# Designing a nanobody against a phasin family protein

Our target was a phasin family protein: MSDQNARTPLDHVNATVTQLKEMHHYAKNNVELLTTQWLLFDGELKKLGKAAVVEDLMTRQGEFYDAVEAAIKELEELAVTLQPPPEEPA

Our starting nanobody was: AVQLQASGGGFVQPGGSLRLSCAASGFTDSILGMGWFRQAPGKEREFVSAITWDRGSTYYADSVKGRFTISRDNSKNTVYLQMNSLRAEDTATYYCAATGVVLRMIQREEFYDYWGQGTQVTVSS

Predicted starting complex, target first:
């Protein structure tokens, strides 16, 4: 059997880090989007009394942003330990 | 392009006062506020103060509350940081920056997309 088609644990870790970096970027953008929504609910829609719902989402998105950043760092450290040794010339 | 220019730093004795200014140009509708951060040698950059455009809400780090006041000029894209009762611990390079977020997120430097050059504040006998 050929091992050319097998994904290593390192391959999976690297793919996960790539996905988390994309999620990290979107989390930052979501805080900015939610800011626009908060301004609406604390402005034109103020009498509906629901701005706090949006504020809570902003807070939770910021926490997710931090958690993803921490996870990326941890998985990047793991990936270093999974690197094969450099090949030595014969 | 958004440009920020900080000024007003200098040398001052403990207990003294300084007023920093940050002039902005090229703002887009996505910019909703400005803030000040500071960094002492060998330390991480930290939040100092911020003000929003929409409501004029102000935010202060606990270490500067009661001593520093942020304000803005309604007719200009300029914010000011009045720093009173200065201490040796306030010695740092002060940076102004612009953000598209409000509320507690405005205290987080990662949500500031545009940064000015720093201005040095030194508090010493």
């Amino acid at each position: 059997m050929s091992d050319q088609n097998a994904r290593t644990p390192l391959d999976h870790v690297n793919a996960t880090v790539t996905q988390l970096k994309e999620m990290h970027h979107y989390a930052k953008n979501n805080v900015e989007l939610l800011t626009t929504q908060w301004l609406l609910f604390d402005g034109e829609l103020k009498k509906l009394g629901k701005a706090a719902v949006v504020e809570d989402l902003m807070t939770r998105q910021g926490e997710f942003y931090d958690a993803v950043e921490a996870a990326i760092k941890e998985l990047e450290e793991l990936a270093v330990t999974l690197q094969p040794p450099p090949e030595e010339p014969a | 392009a958004v440009q920020l220019q900080a000024s007003g730093g200098g040398f001052v004795q403990p207990g003294g006062s300084l007023r920093l200014s940050c002039a902005a140009s090229g703002f887009t509708d996505s910019i909703l506020g400005m803030g000040w951060f500071r960094q002492a040698p060998g330390k991480e950059r930290e939040f100092v103060s911020a003000i929003t455009w929409d409501r004029g809400s102000t935010y202060y780090a606990d270490s500067v509350k009661g001593r520093f006041t942020i304000s803005r000029d309604n007719s200009k894209n300029t914010v000011y940081l009045q720093m009173n009762s200065l201490r040796a611990e306030d010695t740092a390079t002060y940076y102004c920056a612009a953000t598209g977020v409000v509320l507690r997120m405005i205290q987080r430097e990662e949500f500031y997309d545009y940064w000015g050059q720093g201005t040095q504040v030194t508090v010493s006998s």

Every structure and outcome that follows was predicted by computer, and none was measured in the laboratory.

## CDR3 and CDR1 against the target's helices

The binder bearing L103W and D113Q (numbered sequentially along the chain) was predicted to stick to the target less well than the starting design. Both swaps lay in CDR3, the third binding loop. Leu103 had nestled against the target's Trp38, Glu55 and Met58, while Asp113 had formed a salt bridge with its Lys28. The variant could not be placed reliably on the target, so either extra bulk or lost charge might have been responsible.

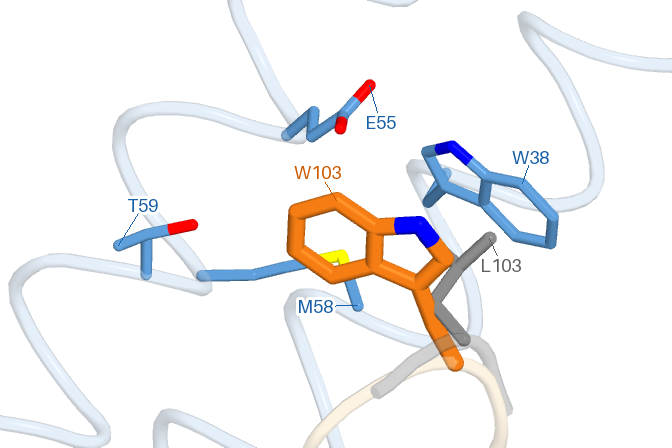
L103W beside target Trp38, Glu55, Met58 and Thr59, with the old side chain gray, the new one orange and target residues blue. Throughout, dashed lines are the polar contacts of just the one model drawn; only those that persist from model to model count as bonds in the text.

With L32K included in CDR1, the binder was expected to outbind the starting design. Leucine had touched only the target's Leu39, whereas lysine reached Thr35 too. Remember that lysine carries its charge on a long hydrocarbon stem, which may have covered this patch better. The binder's Arg55 also came near the target's similarly charged Lys46, but the variant still became the best design so far.

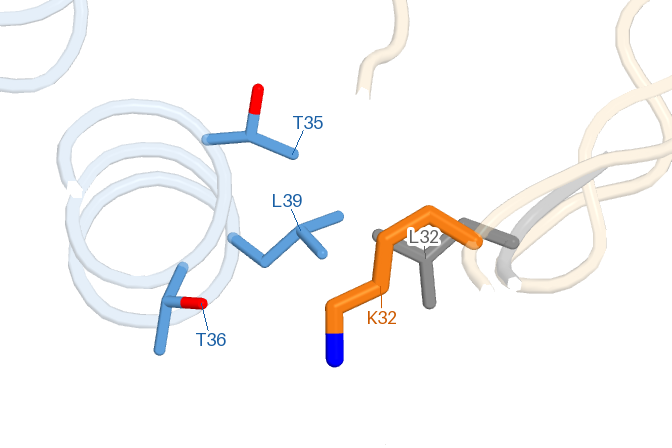
L32K beside target Thr35, Thr36 and Leu39.

Next, G100A in CDR3: essentially no predicted change in binding. Glycine had only grazed the target's Glu32 and Thr35, and alanine settled against Glu32. Meanwhile, the binder's Lys32 lost contact with target Thr35, and its Arg55 with target Trp38. Perhaps gain and loss cancelled, and the swap was not kept.

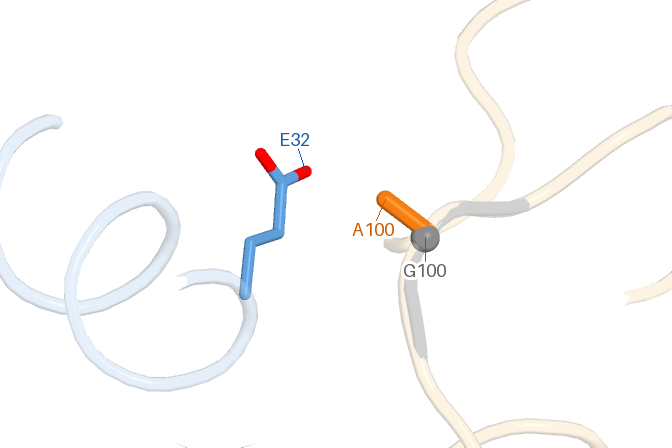
G100A next to target Glu32.

## CDR2 and the first half of CDR3

D54S with M105F on the target: a probable improvement, and a large one, over the best design so far. In CDR2, Asp54 had rested on the target's Leu39, which serine hardly reached. In CDR3, Met105 had contacted just the target's Val31, while phenylalanine spanned Val31, Met58 and Gly62. The binder's Arg55 also slipped off target Trp38.

Why might a ring suit this spot? A glycine in a helix can leave a shallow hollow, here with hydrophobic neighbours. That is a plausible explanation, but the swaps arrived together, so we cannot divide the credit. Both joined L32K in the best design so far.

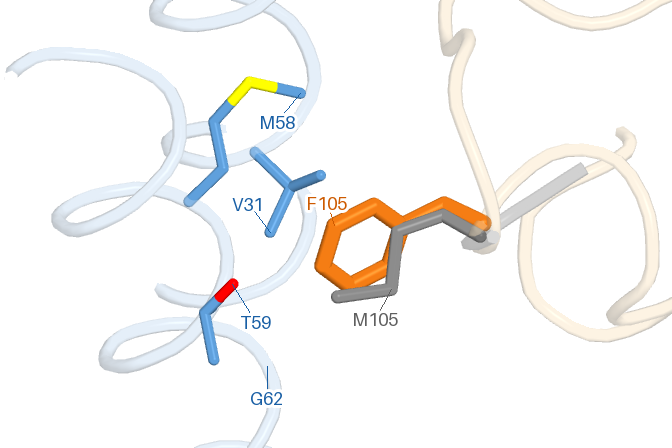
M105F among target Val31, Met58, Thr59 and Gly62.

The computed verdict on R55S in CDR2 was roughly unchanged binding. Arginine had made a salt bridge with the target's Asp42 while sitting close to its Lys46, and serine made no lasting contact. Giving up an attraction and a repulsion together may have evened out. Arginine stayed.

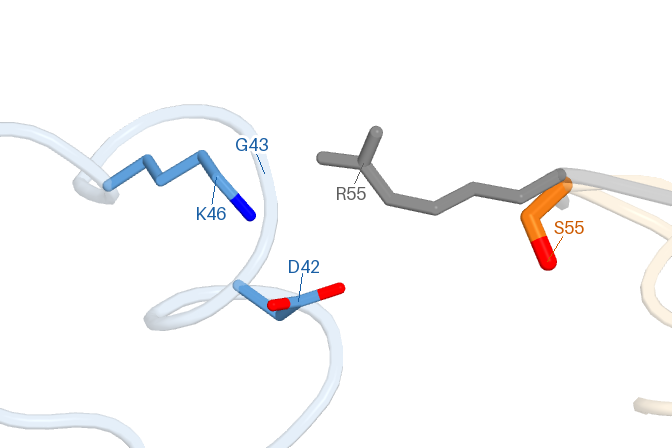
R55S near target Asp42, Gly43 and Lys46.

The binder bearing G100Y was predicted to hold on about as well as the best design so far. Where glycine had skimmed the target's Glu32 and Thr35, tyrosine leaned on Glu32. There was apparently room for a ring but little reward for it, and the swap was left behind.

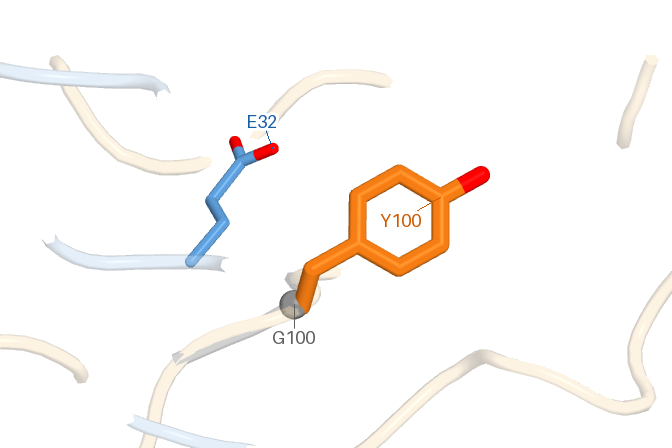
G100Y next to target Glu32.

With G100A included again, now alongside Ser54 and Phe105, the binder was expected to track the best design so far closely. Alanine again firmed up glycine's faint contact with target Glu32, this time with no losses elsewhere. That suggested the contact itself was worth little, and glycine remained.

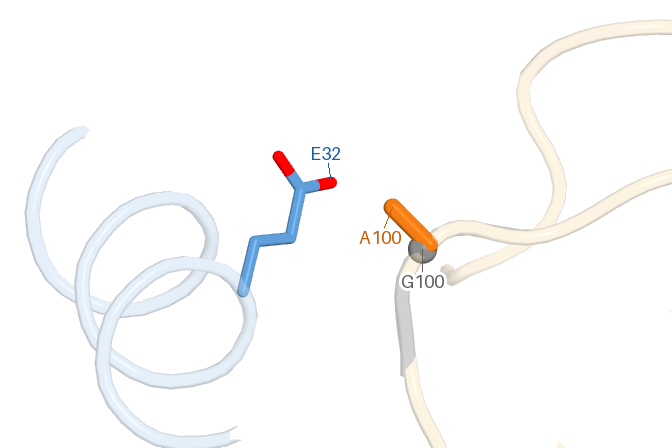
G100A beside target Glu32.

Then V102W in CDR3: a far worse binder, by prediction. Valine had fitted against the target's Thr35 and Trp38, and with tryptophan no dependable binding arrangement emerged. The big double ring probably overfilled a space suited to a compact side chain. Valine was retained.

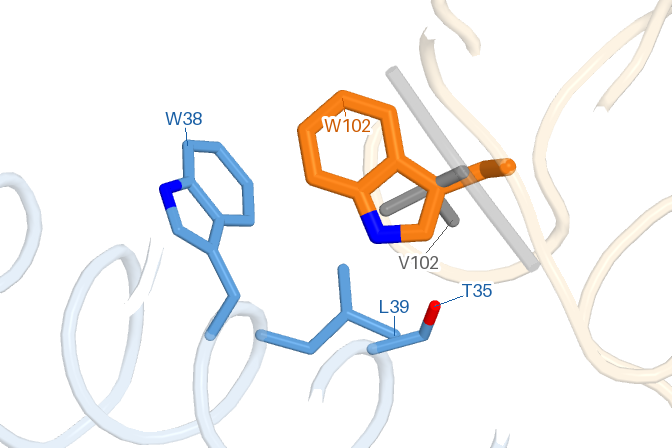
V102W beside target Thr35, Trp38 and Leu39.

R55Q on the target: probably a wash. Glutamine traded arginine's salt bridge to target Asp42 for a hydrogen bond, lay against Trp38 and brought no positive charge near Lys46. As with serine, we saw little sign that this position needed a charge, though the best design so far kept its arginine.

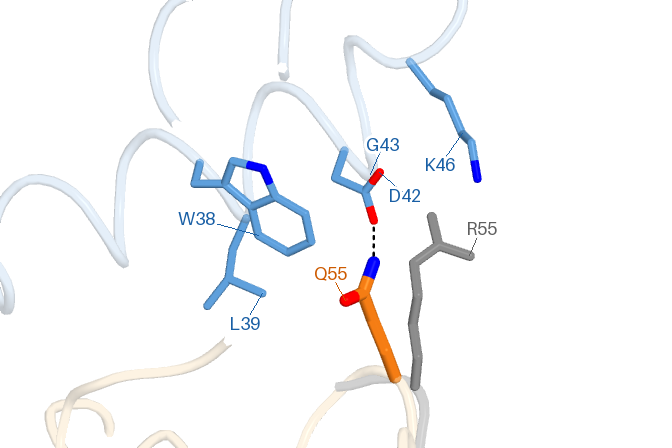
R55Q among target Trp38, Leu39, Asp42, Gly43 and Lys46.

## CDR3 around the target's Lys28, Val31 and Tyr65

The predicted verdict on F111Y was sharply reduced binding. The binder's Phe111 had been tucked among the target's Lys28, Val31 and Tyr65, and the variant's position on the target was uncertain. Notice that tyrosine adds only a hydroxyl. That group may have lacked room or a hydrogen-bonding partner, and the swap was dropped.

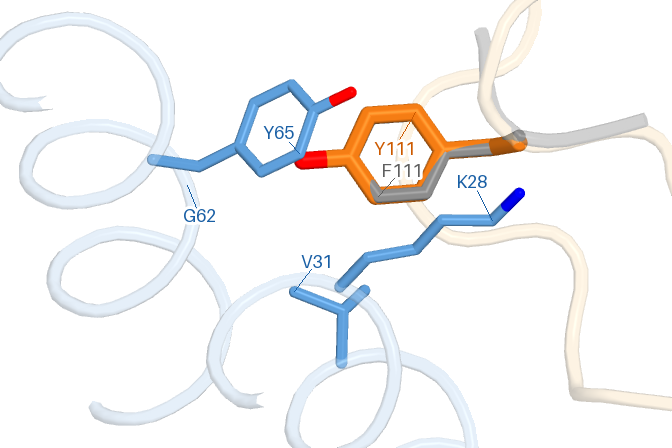
F111Y, overlaid on the earlier design's pose, with target Lys28, Val31, Gly62 and Tyr65.

The binder bearing R108I and F111Q was modelled as sticking far more weakly than the best design so far. Arg108 had formed a salt bridge with the target's Asp66, which isoleucine cannot do, and glutamine offered a polar amide in place of Phe111's ring. No trustworthy complex resulted. Either loss could have mattered, and neither swap went forward.

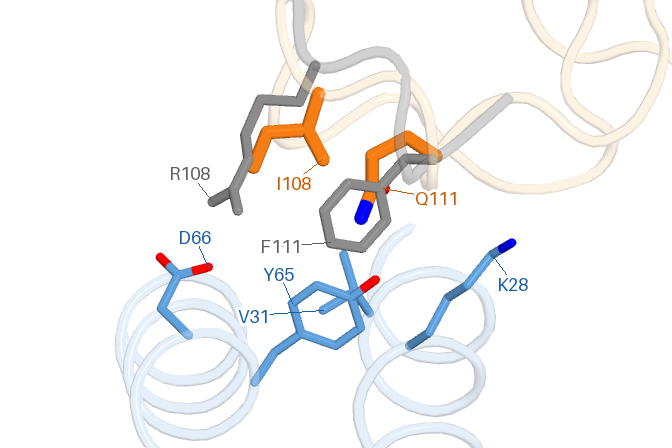
R108I and F111Q, overlaid on the earlier design's pose, with target Lys28, Val31, Tyr65 and Asp66.

As long as it carried L103D and E110L, the binder was expected to fall far short of the best design so far. Aspartate would bring a negative charge to where leucine had met the target's Trp38, Met58 and already negative Glu55. Glu110 had rested on target Tyr65 and made a backbone hydrogen bond to Lys28, a bond that a side-chain swap need not break. Without a reliable structure, we could not single out a cause, and both swaps were discarded.

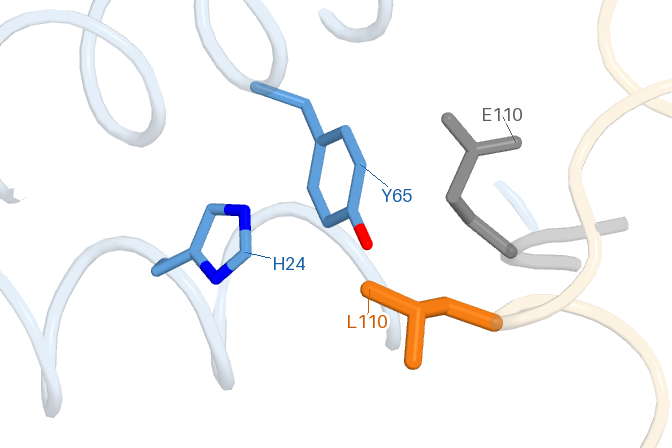
E110L near target His24 and Tyr65.

Now R108Y alone: a worse predicted binder. The salt bridge to target Asp66 vanished, and tyrosine found no consistent partner. The binder's Phe111 also lost touch with target Tyr65, and its Glu110 came near the target's negative Glu69. Arginine, which was kept, may therefore have helped hold this stretch of loop in place.

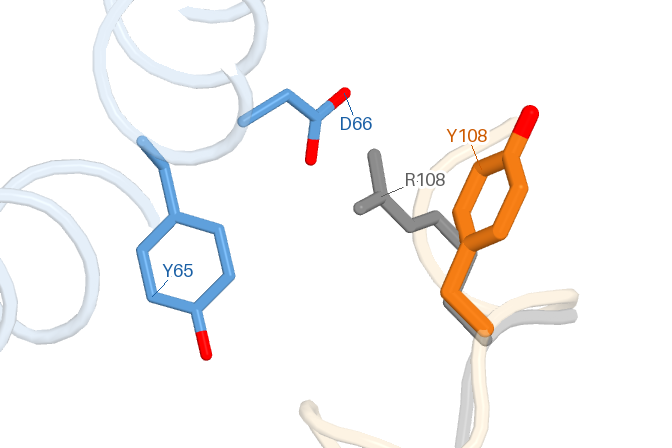
R108Y beside target Tyr65 and Asp66.

D113Y on the target: a probable impairment. Aspartate had paired with the target's Lys28 despite lying near its negative Glu32. Tyrosine lay against both and hydrogen-bonded to Glu32, but the salt bridge was gone, and the binder's Phe111 again parted from target Tyr65. The new contacts apparently could not repay those losses, so aspartate stayed.

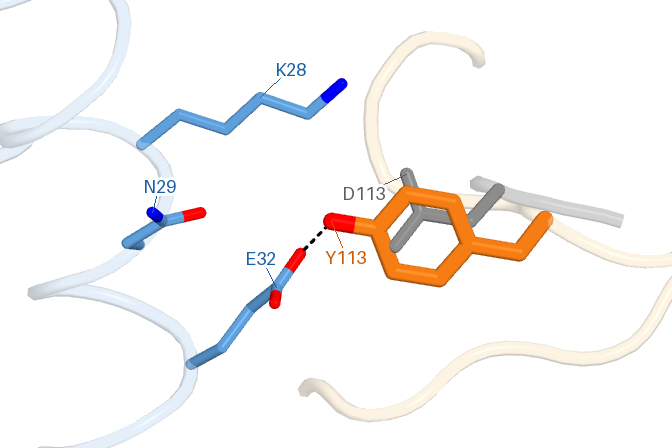
D113Y beside target Lys28, Asn29 and Glu32.

The modelled verdict on V102Q with F105M was greatly reduced binding. Gln102 kept valine's contact with target Thr35 but lost Trp38. Methionine, back at position 105, reached the target's Val31 and Gly62 but missed Met58. Thinner hydrophobic packing at both sites was a likely cause, in unknown shares, and the pair was set aside.

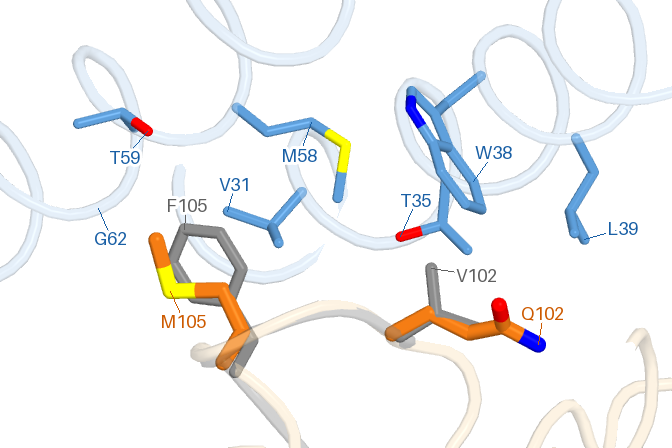
V102Q and F105M with target Val31, Thr35, Trp38, Leu39, Met58, Thr59 and Gly62.

The binder bearing F105L and F111S was predicted to grip the target far less well than the best design so far. Both phenylalanines had touched target Val31, with Phe105 extending to Met58 and Gly62, and Phe111 to Lys28 and Tyr65. The smaller side chains presumably left much of that surface uncovered, although no reliable placement emerged to show it. Neither was adopted.

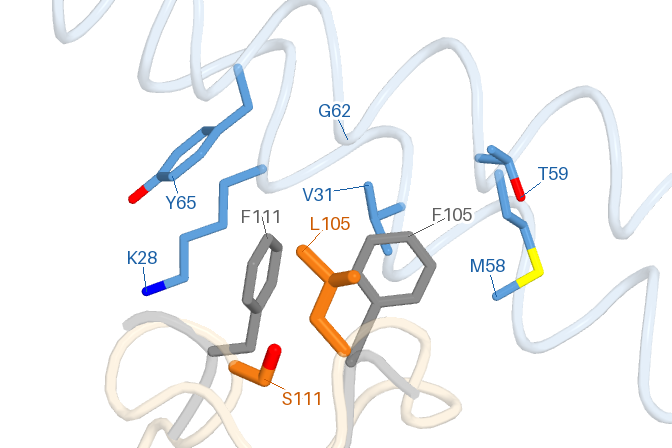
F105L and F111S, overlaid on the earlier design's pose, with target Lys28, Val31, Met58, Thr59, Gly62 and Tyr65.

## The interface as a whole

The best design overall carried L32K, D54S and M105F. It was predicted to bind far better than the starting nanobody, with moderate confidence in the modelled interface.

Its sequence was: AVQLQASGGGFVQPGGSLRLSCAASGFTDSIKGMGWFRQAPGKEREFVSAITWSRGSTYYADSVKGRFTISRDNSKNTVYLQMNSLRAEDTATYYCAATGVVLRFIQREEFYDYWGQGTQVTVSS

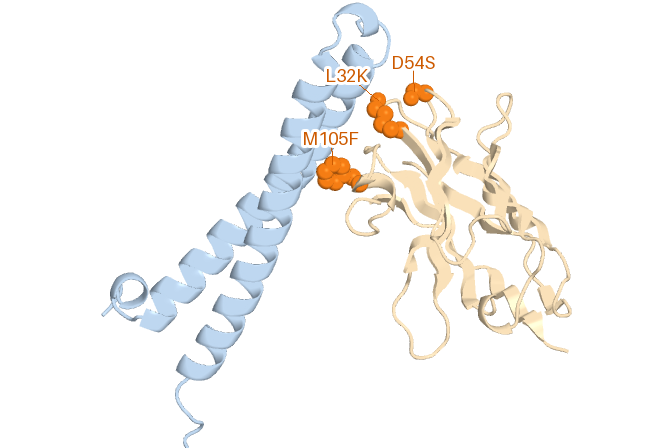
The whole final complex, with the target pale blue, the binder pale orange and side chains that differ from the start as orange spheres.

So what did this target want from a binder? The predictions favored hydrophobic CDR3 side chains against its helices: compact Val102 and Leu103 beside target Trp38, and Phe105 and Phe111 around target Val31. The evidence for positions 103 and 105 came only from paired swaps. The binder's Val101 and Glu110 also made contact, but neither was varied alone.

Around that core, the predictions favored complementary charges, with Arg108 facing target Asp66 and Asp113 facing target Lys28, plus a long Lys32 side chain across target Thr35 and Leu39. Binder positions 55 and 100 tolerated the swaps tried, without benefit. What should you avoid? The predictions argued against great bulk at position 102, against trading the salt bridge at 108 or 113 for a ring, and against adding even a hydroxyl to Phe111.